Side-chain changes in a minibinder against ureidoglycolate lyase

The target is a bacterial ureidoglycolate lyase.

Target sequence: MKLCRFSSGKEEKKGILENGKIKEVIGSFFTGFTVTTNEYDPDKVKFLPPVLPSKVVCVGRNYAEHAKELGNEVPEEPLIFLKPSTAIIGTEDCIIYPSTSREVHFEAELGVVIGKKCKAVTPDQAKDYILGFTCVNDVTARDIQKKENKFTRAKSFDTFCPIGPVIQTELNPLSVQVISRLNGEIKQNGNTKDMIHNVYQLISFISNVMTLLPGDLIATGTPSGVGPMNVGDTIEVEVEGIGILRNYVKQ

Starting binder sequence: RLSEEDLQDLLRAYIRENAGSLSQAKQDELFERHPEPFRAYMATGGDERALVEFHAALMASARRLRQ

Computed backbone of the complex, before any changes:
Amino acid sequence: MKLCRFSSGKEEKKGILENGKIKEVIGSFFTGFTVTTNEYDPDKVKFLPPVLPSKVVCVGRNYAEHAKELGNEVPEEPLIFLKPSTAIIGTEDCIIYPSTSREVHFEAELGVVIGKKCKAVTPDQAKDYILGFTCVNDVTARDIQKKENKFTRAKSFDTFCPIGPVIQTELNPLSVQVISRLNGEIKQNGNTKDMIHNVYQLISFISNVMTLLPGDLIATGTPSGVGPMNVGDTIEVEVEGIGILRNYVKQ
Amino acid sequence: RLSEEDLQDLLRAYIRENAGSLSQAKQDELFERHPEPFRAYMATGGDERALVEFHAALMASARRLRQ
């Protein structure tokens, strides 16, 4: 199923995107929902972030070629950091170029949406705690990251966490294509099979550090080919089996 | 079996999911007003009629708070 959140008029709604239509649902993606008789045209609604996580846990250096491209070593354990939930935007929203940076990069990533409270689980158990998958753009002020040698300020500006357009609940995360396009030109073209730590290993590792709550998001790392965006650019992140997350850079 | 803490976490997530456009103070007001109805719904094991009734009551409260 492709789960979505959207607005039609002033109200926030949830649905299932299927056969070019949205079937409205009521309830919760995490505790249970029912399908109503209401249908919507996906071309006539505004898609919202499909989830509003309490936290976004991100993984650095999870593709060997990306680590090399930035002059970094591949860590033995997953390198994790946070993006605040206030950074989240949906598809078709604007990334706001901060006045304090001169180098803002895109980073296309597979996102994992946690479906159940998850603490101290093994990699073999991890599948049972996943609701589904989405696209993430781990937007980064690269100049600030290099200057501070830290992730928080560089990764946490408002609008620096685009997610969506939907949650795909039926996906094998071990081998899917991850693409970014800047103004229609492919910049990243990777595959999750090349991740150093796979989705299940990441969930296991993170769940031994912190409790993951329903709706929390893991951004699993980005392949090689990251680069700058400029004001006026259109950036797309596409993950095989999910869809296209599209955002516009503004000032 | 869900602990009281687990029920509270699920209700907060339910409110964020369905009324996340409200300010945190208004979401907290929804959380304070709905723990008993939510517990009653969850105790049914996911009964569809109970879901519809709980959801309607929550969303009516959320609409009033948007004013």

Every structure and outcome described here is a computational prediction, and none has been measured.

The first step changes binder Asn18 to Gln in helix 1, where the asparagine hydrogen-bonds to target Lys14 and the backbone of target Gly27. The variant ranks worse than the starting design, which remains the baseline. Glutamine makes the same bonds, so the contacts do not explain the loss, though its extra methylene may be awkward to accommodate.

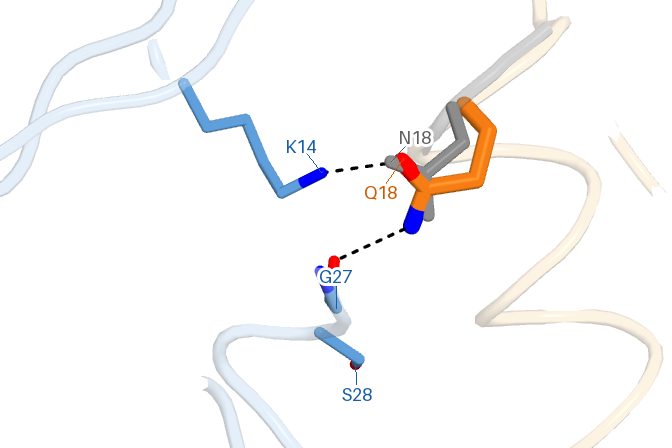
Binder Asn18 to Gln, with the old side chain in gray, the new one in orange, and target Lys14, Gly27 and Ser28 in blue. Each close-up shows one of several predicted models, with close polar atoms joined by dashes; the description keeps to bonds found in a majority of the models.

In helix 2, binder Arg39 to Lys replaces a residue with no lasting target contact. The change is predicted to be neutral and is set aside. Lysine keeps the positive charge and likewise finds no partner.

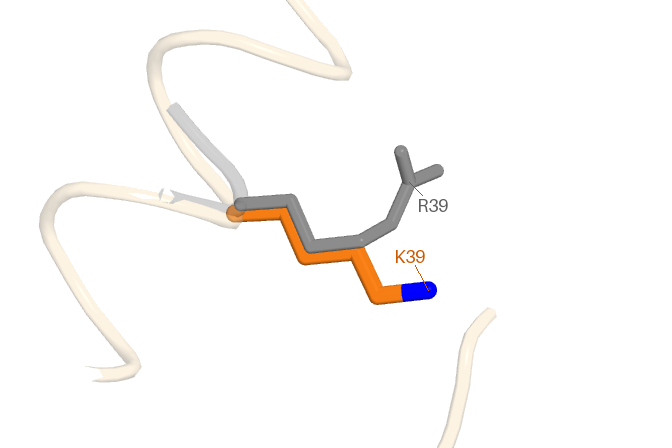
Binder Arg39 to Lys, with no target residue near enough to show.

Binder Gly20 to Ser alters a loop residue that only grazes target Glu12 and Leu52. The design ranks about the same, and glycine stays. Serine hydrogen-bonds to target Arg5 and Glu12, but binder Ser21 loses a hydrogen bond to that glutamate and binder Arg63 loses its salt bridge to target Glu11. The gains and losses may cancel.

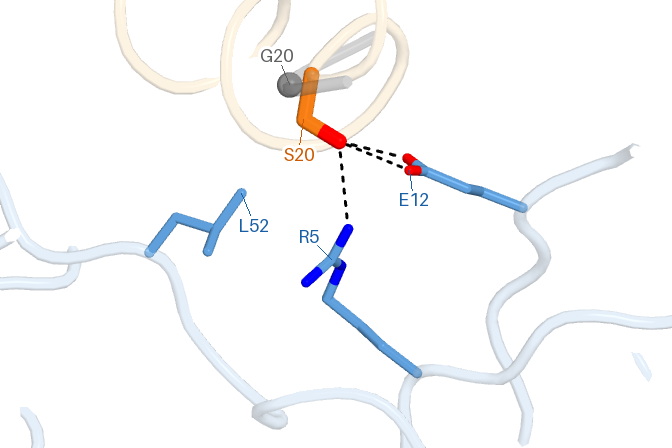
Binder Gly20 to Ser beside target Arg5, Glu12 and Leu52.

Next comes binder Glu5 to Asp in helix 1, where the glutamate has only marginal contact with target Lys117. The predicted effect is neutral, so the baseline stands. The shorter aspartate makes no steady contact, but there is probably little to lose.

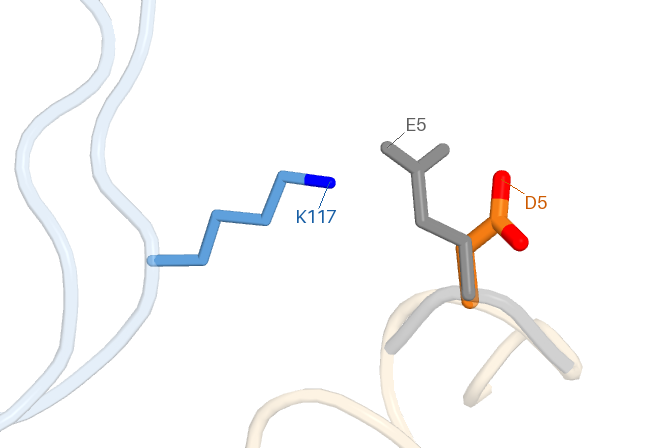
Binder Glu5 to Asp near target Lys117.

Binder Gly20 to Ala returns to the loop glycine that skims target Glu12 and Leu52. It ranks level with the baseline and is not kept. The alanine backbone hydrogen-bonds to target Glu12 while binder Ser21 gives up a bond to the same residue. As with serine, the loop seems to trade one interaction for another.

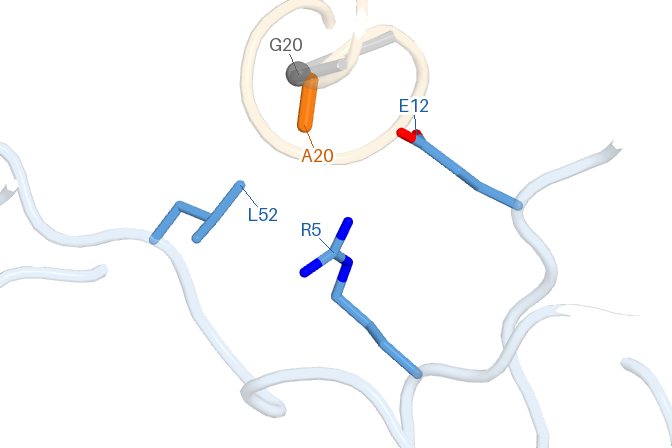
Binder Gly20 to Ala with target Arg5, Glu12 and Leu52.

In helix 2, binder Pro35 to Ser replaces a residue that does not engage the target. This design ranks better and becomes the baseline. Serine makes no steady target contact either, but the interface shifts elsewhere. Target Glu12 gains a hydrogen bond from the binder's Gly20 backbone and a salt bridge from binder Arg66. Binder Arg16 exchanges its packing against target Leu52 for a hydrogen bond to that residue's backbone, and binder Glu17 stops resting against target Phe29. Proline restricts the backbone and lacks an amide hydrogen, so its removal may let the helices settle differently, an indirect effect that the contacts cannot confirm.

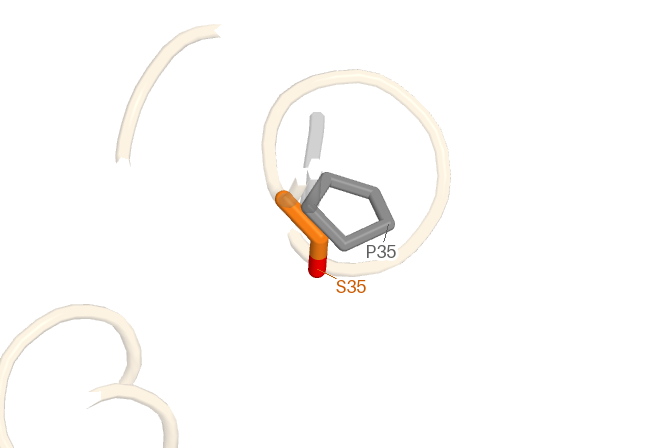
Binder Pro35 to Ser, with no target residue close enough to draw.

Binder Glu5 to Asp is now tried on the Ser35 baseline, in which the glutamate forms a salt bridge with target Lys117. The ranking hardly moves, and glutamate is retained. Aspartate loses the bridge, which suggests that this ion pair contributes little.

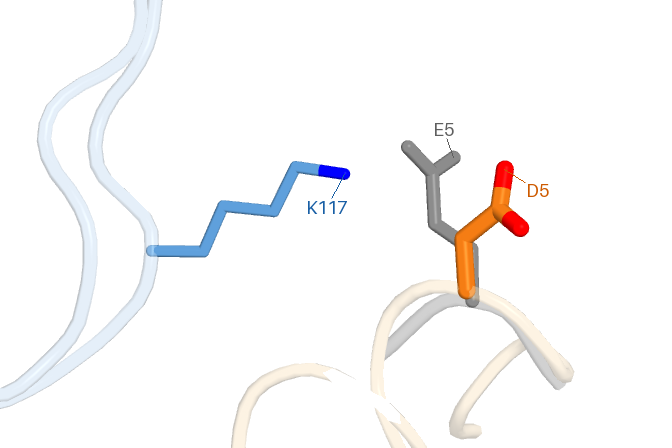
Binder Glu5 to Asp, shown with target Lys117.

The following step changes binder Asp9 to His in helix 1. The aspartate, paired with target Lys117 in the starting design, now lies against target Leu213. The change is predicted to be beneficial and is carried forward. Histidine also lies against Leu213, and binder Arg16 regains its packing with target Leu52. A largely uncharged ring plausibly suits a nonpolar neighbor better than a carboxylate, which is costly to withdraw from water.

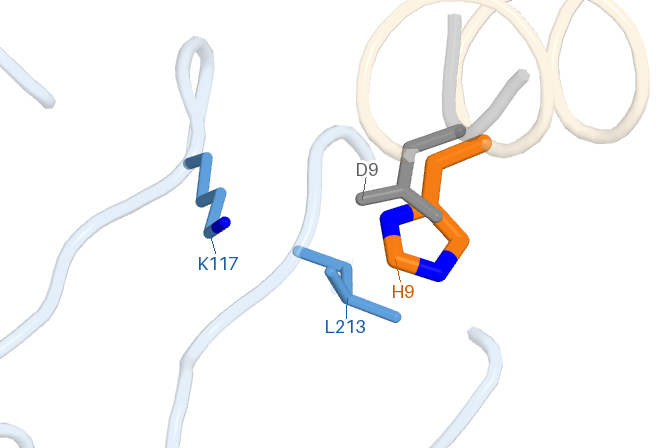
Binder Asp9 to His beside target Lys117 and Leu213.

Binder Glu17 to Leu also falls in helix 1. The glutamate fits against target Lys14, Ser28 and Phe30, forms a salt bridge with that lysine, and hydrogen-bonds to target Ser28 and the Phe29 backbone, while its own backbone bonds to target Arg5. The variant ranks far worse and is dropped. Leucine keeps only the contact with Phe30, and binder Ser21, His55 and Arg63 lose polar links too. New contacts from binder His9 to target Pro214 and from binder Tyr41 to the target Thr31 backbone evidently do not compensate. The likely cause is that a hydrocarbon side chain cannot satisfy the polar groups of this site.

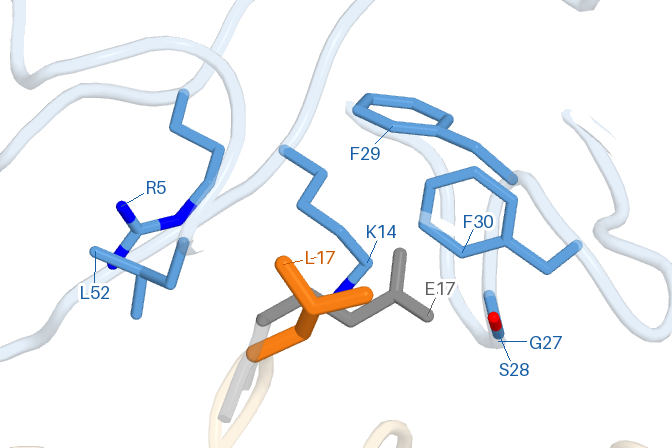
Binder Glu17 to Leu among target Arg5, Lys14, Ser28, Phe29 and Phe30.

Binder Glu4 to Asp shortens a helix 1 residue with no stable partner on the target. Predicted to be neutral, it is not adopted. Aspartate preserves the charge and also stays out of the interface.

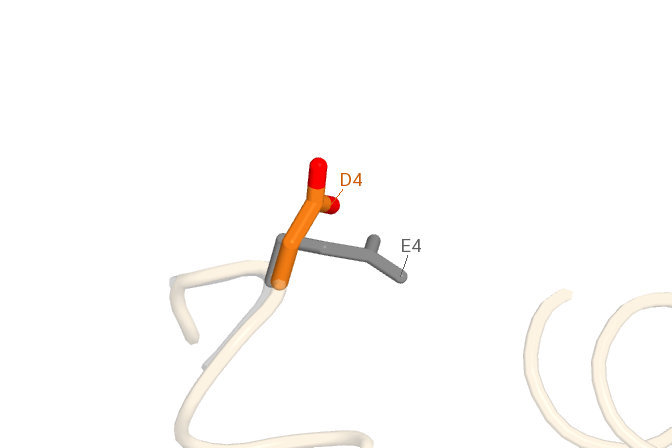
Binder Glu4 to Asp, with no target residue within drawing range.

Binder Asn18 to Tyr revisits the asparagine that bonds to target Lys14 and the Gly27 backbone. The result ranks about the same, leaving asparagine in place. Tyrosine keeps the Gly27 bond and leans against Lys14 instead of bonding to it. Binder His9 gains packing and a hydrogen bond with target Pro214, while binder Glu17 gains contact with target Arg5 but loses its hold on target Ser28 and the Phe29 backbone. These shifts may offset one another. Since tyrosine is tolerated, size alone cannot explain the glutamine result.

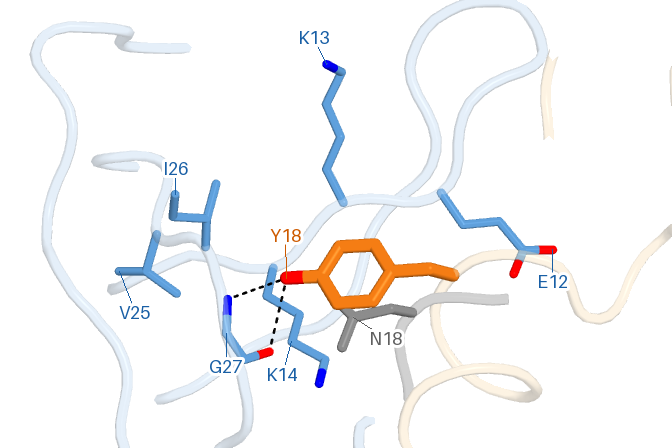
Binder Asn18 to Tyr near target Glu12, Lys14, Ile26 and Gly27.

In helix 2, binder Glu36 to Pro replaces another residue without steady target contact. The prediction is neutral, and the baseline is unchanged. Proline makes no contact either. Its tolerance right beside position 35 suggests that the cost of a proline depends on its exact placement.

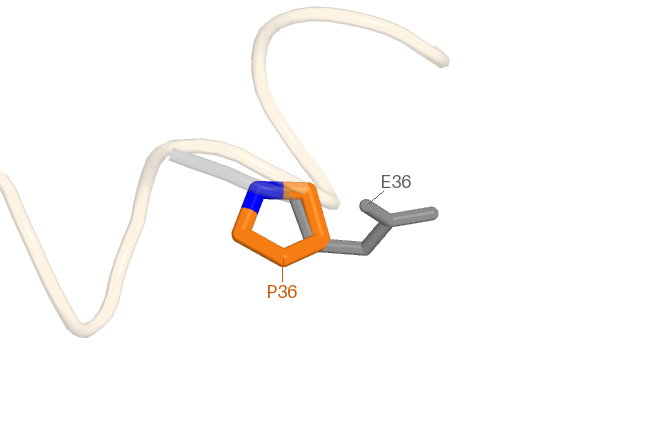
Binder Glu36 to Pro, with no target residue near enough to appear.

Binder Ala13 to Val enlarges a helix 1 side chain that just brushes target Phe30 and Pro214. The design ranks better, and valine joins Ser35 and His9 in the baseline. Valine sits against the Phe30 ring, binder His9 meets target Pro214 and bonds to its backbone, and the binder's Ala19 backbone bonds to target Glu12. Fuller nonpolar contact probably helps outweigh the loss of binder Glu17's salt bridge to target Lys14 and of a hydrogen bond from binder Ser21 to target Glu12.

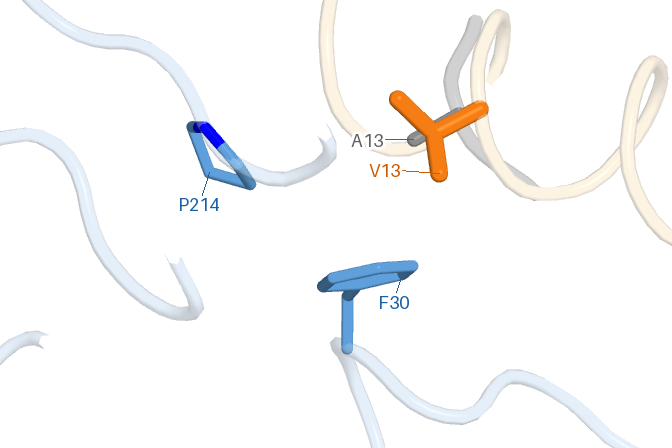
Binder Ala13 to Val with target Phe30 and Pro214.

Binder Glu29 to Ala trims a helix 2 residue that has no persistent contact with the target. The variant ranks alongside the baseline and is set aside. Alanine also makes no contact, and neither the lost charge nor its preference for helices appears to matter.

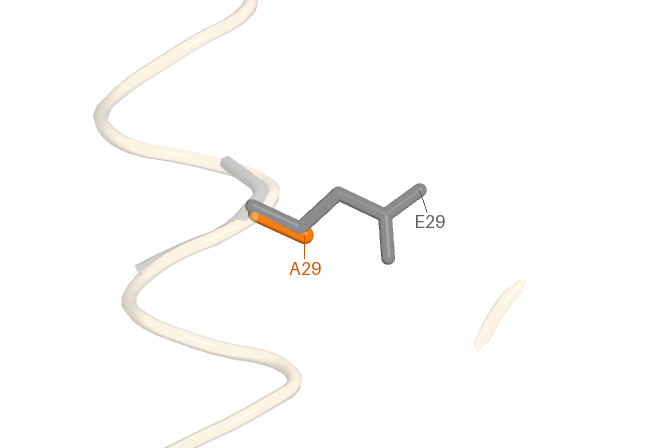
Binder Glu29 to Ala, with no target residue close enough to include.

In helix 3, binder Val52 to Ile extends a side chain in glancing contact with target Ile26 and Thr34. This is predicted to be neutral, so valine stays. Isoleucine touches the same residues just as lightly, apparently adding no useful packing.

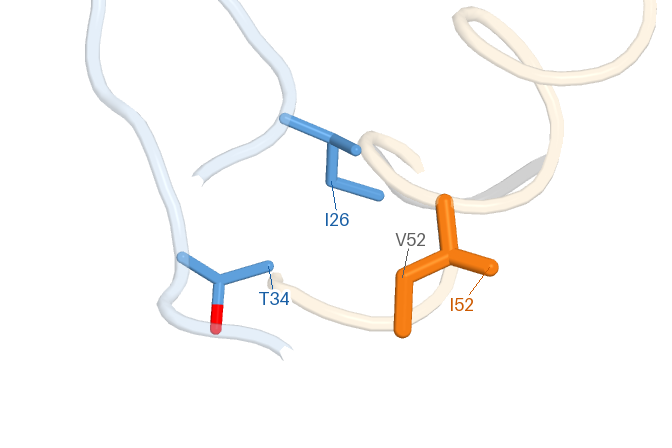
Binder Val52 to Ile near target Ile26 and Thr34.

Binder Arg1 to Lys changes the amino-terminal residue, which has no regular target partner. The ranking is essentially unchanged, and the change is not kept. Lysine is equally unengaged, and although binder Ser21 recovers a hydrogen bond to target Glu12, that bond seems to count for little.

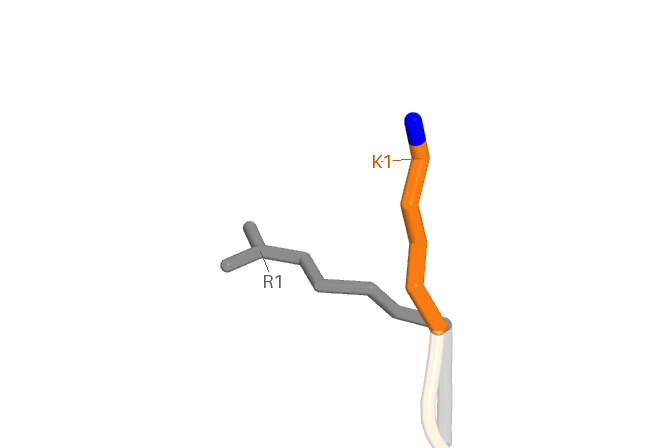
Binder Arg1 to Lys, with no target residue near enough to draw.

Binder Glu17 to Trp replaces the glutamate that still rests against target Lys14, Ser28 and Phe30 and keeps its hydrogen bonds with target Arg5, Ser28 and Phe29. The change is predicted to be strongly deleterious and is discarded. Tryptophan spreads across target Arg5, Lys14, Phe29, Phe30, Val51 and Leu52, but makes none of those bonds. The backbones of binder Ala19, Gly20 and Ser21 all release target Glu12, although binder Tyr41 gains a bond to the target Thr31 backbone. Together with the leucine result, this suggests that packing cannot replace the glutamate's hydrogen bonds, and the bulky ring may also displace the adjoining loop.

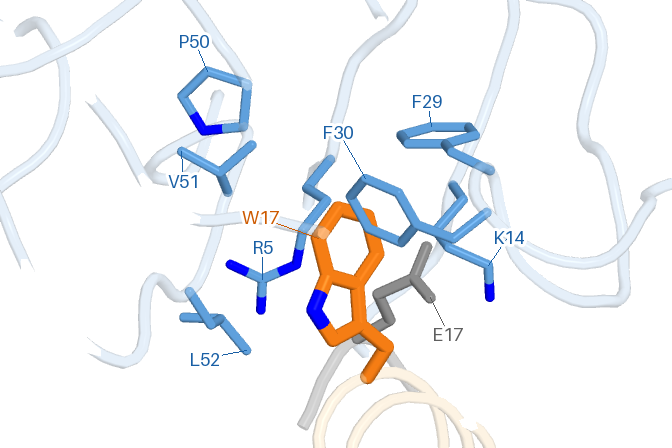
Binder Glu17 to Trp among target Arg5, Lys14, Phe29, Phe30, Val51 and Leu52.

The best design combines Pro35 to Ser, Asp9 to His and Ala13 to Val. It ranks far better than the starting design, and its interface is predicted with confidence.

Final binder sequence: RLSEEDLQHLLRVYIRENAGSLSQAKQDELFERHSEPFRAYMATGGDERALVEFHAALMASARRLRQ

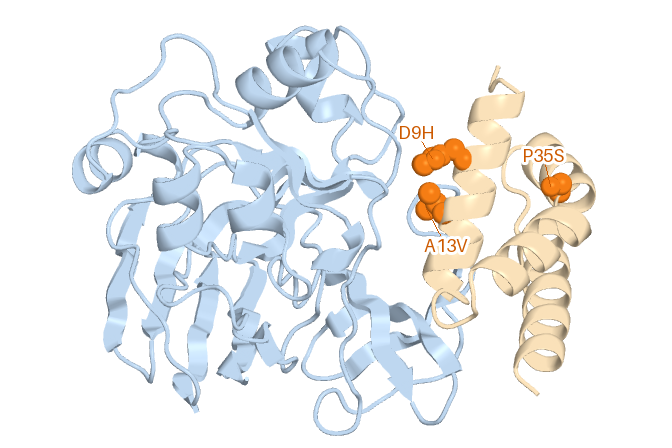
The final complex, with the target in pale blue, the binder in pale orange, and the changed side chains His9, Val13 and Ser35 as orange spheres.

The predictions favor a binder whose first helix matches both the nonpolar and the polar parts of this target. Binder His9, Leu10 and Val13 cover target Leu213, Pro214, Thr31 and Phe30, with histidine preferred to aspartate at position 9 and valine to alanine at 13. Position 17 calls for glutamate, hydrogen-bonded to target Ser28 and the Phe29 backbone. Position 18 accepts asparagine or tyrosine, either of which bonds to the target Gly27 backbone.

In the model, further support comes from binder Asp6, Tyr14, Arg16 and Met42, from the loop backbone at positions 19 to 21, which holds target Glu12, and from helix 3. There, binder Glu48, Leu51 and His55 meet target Thr34, Phe33 and Ile26, while binder Arg63 and Arg66 pair with target Glu11 and Glu12. Apart from position 20, these supporting positions are untested.

The predictions argue against leucine or tryptophan at binder position 17, glutamine at 18 and proline at 35, and show little to gain from the other changes tried outside the interface. They favor modestly fuller packing near target Phe30 and Leu213 that leaves the hydrogen bonds of binder Glu17 intact.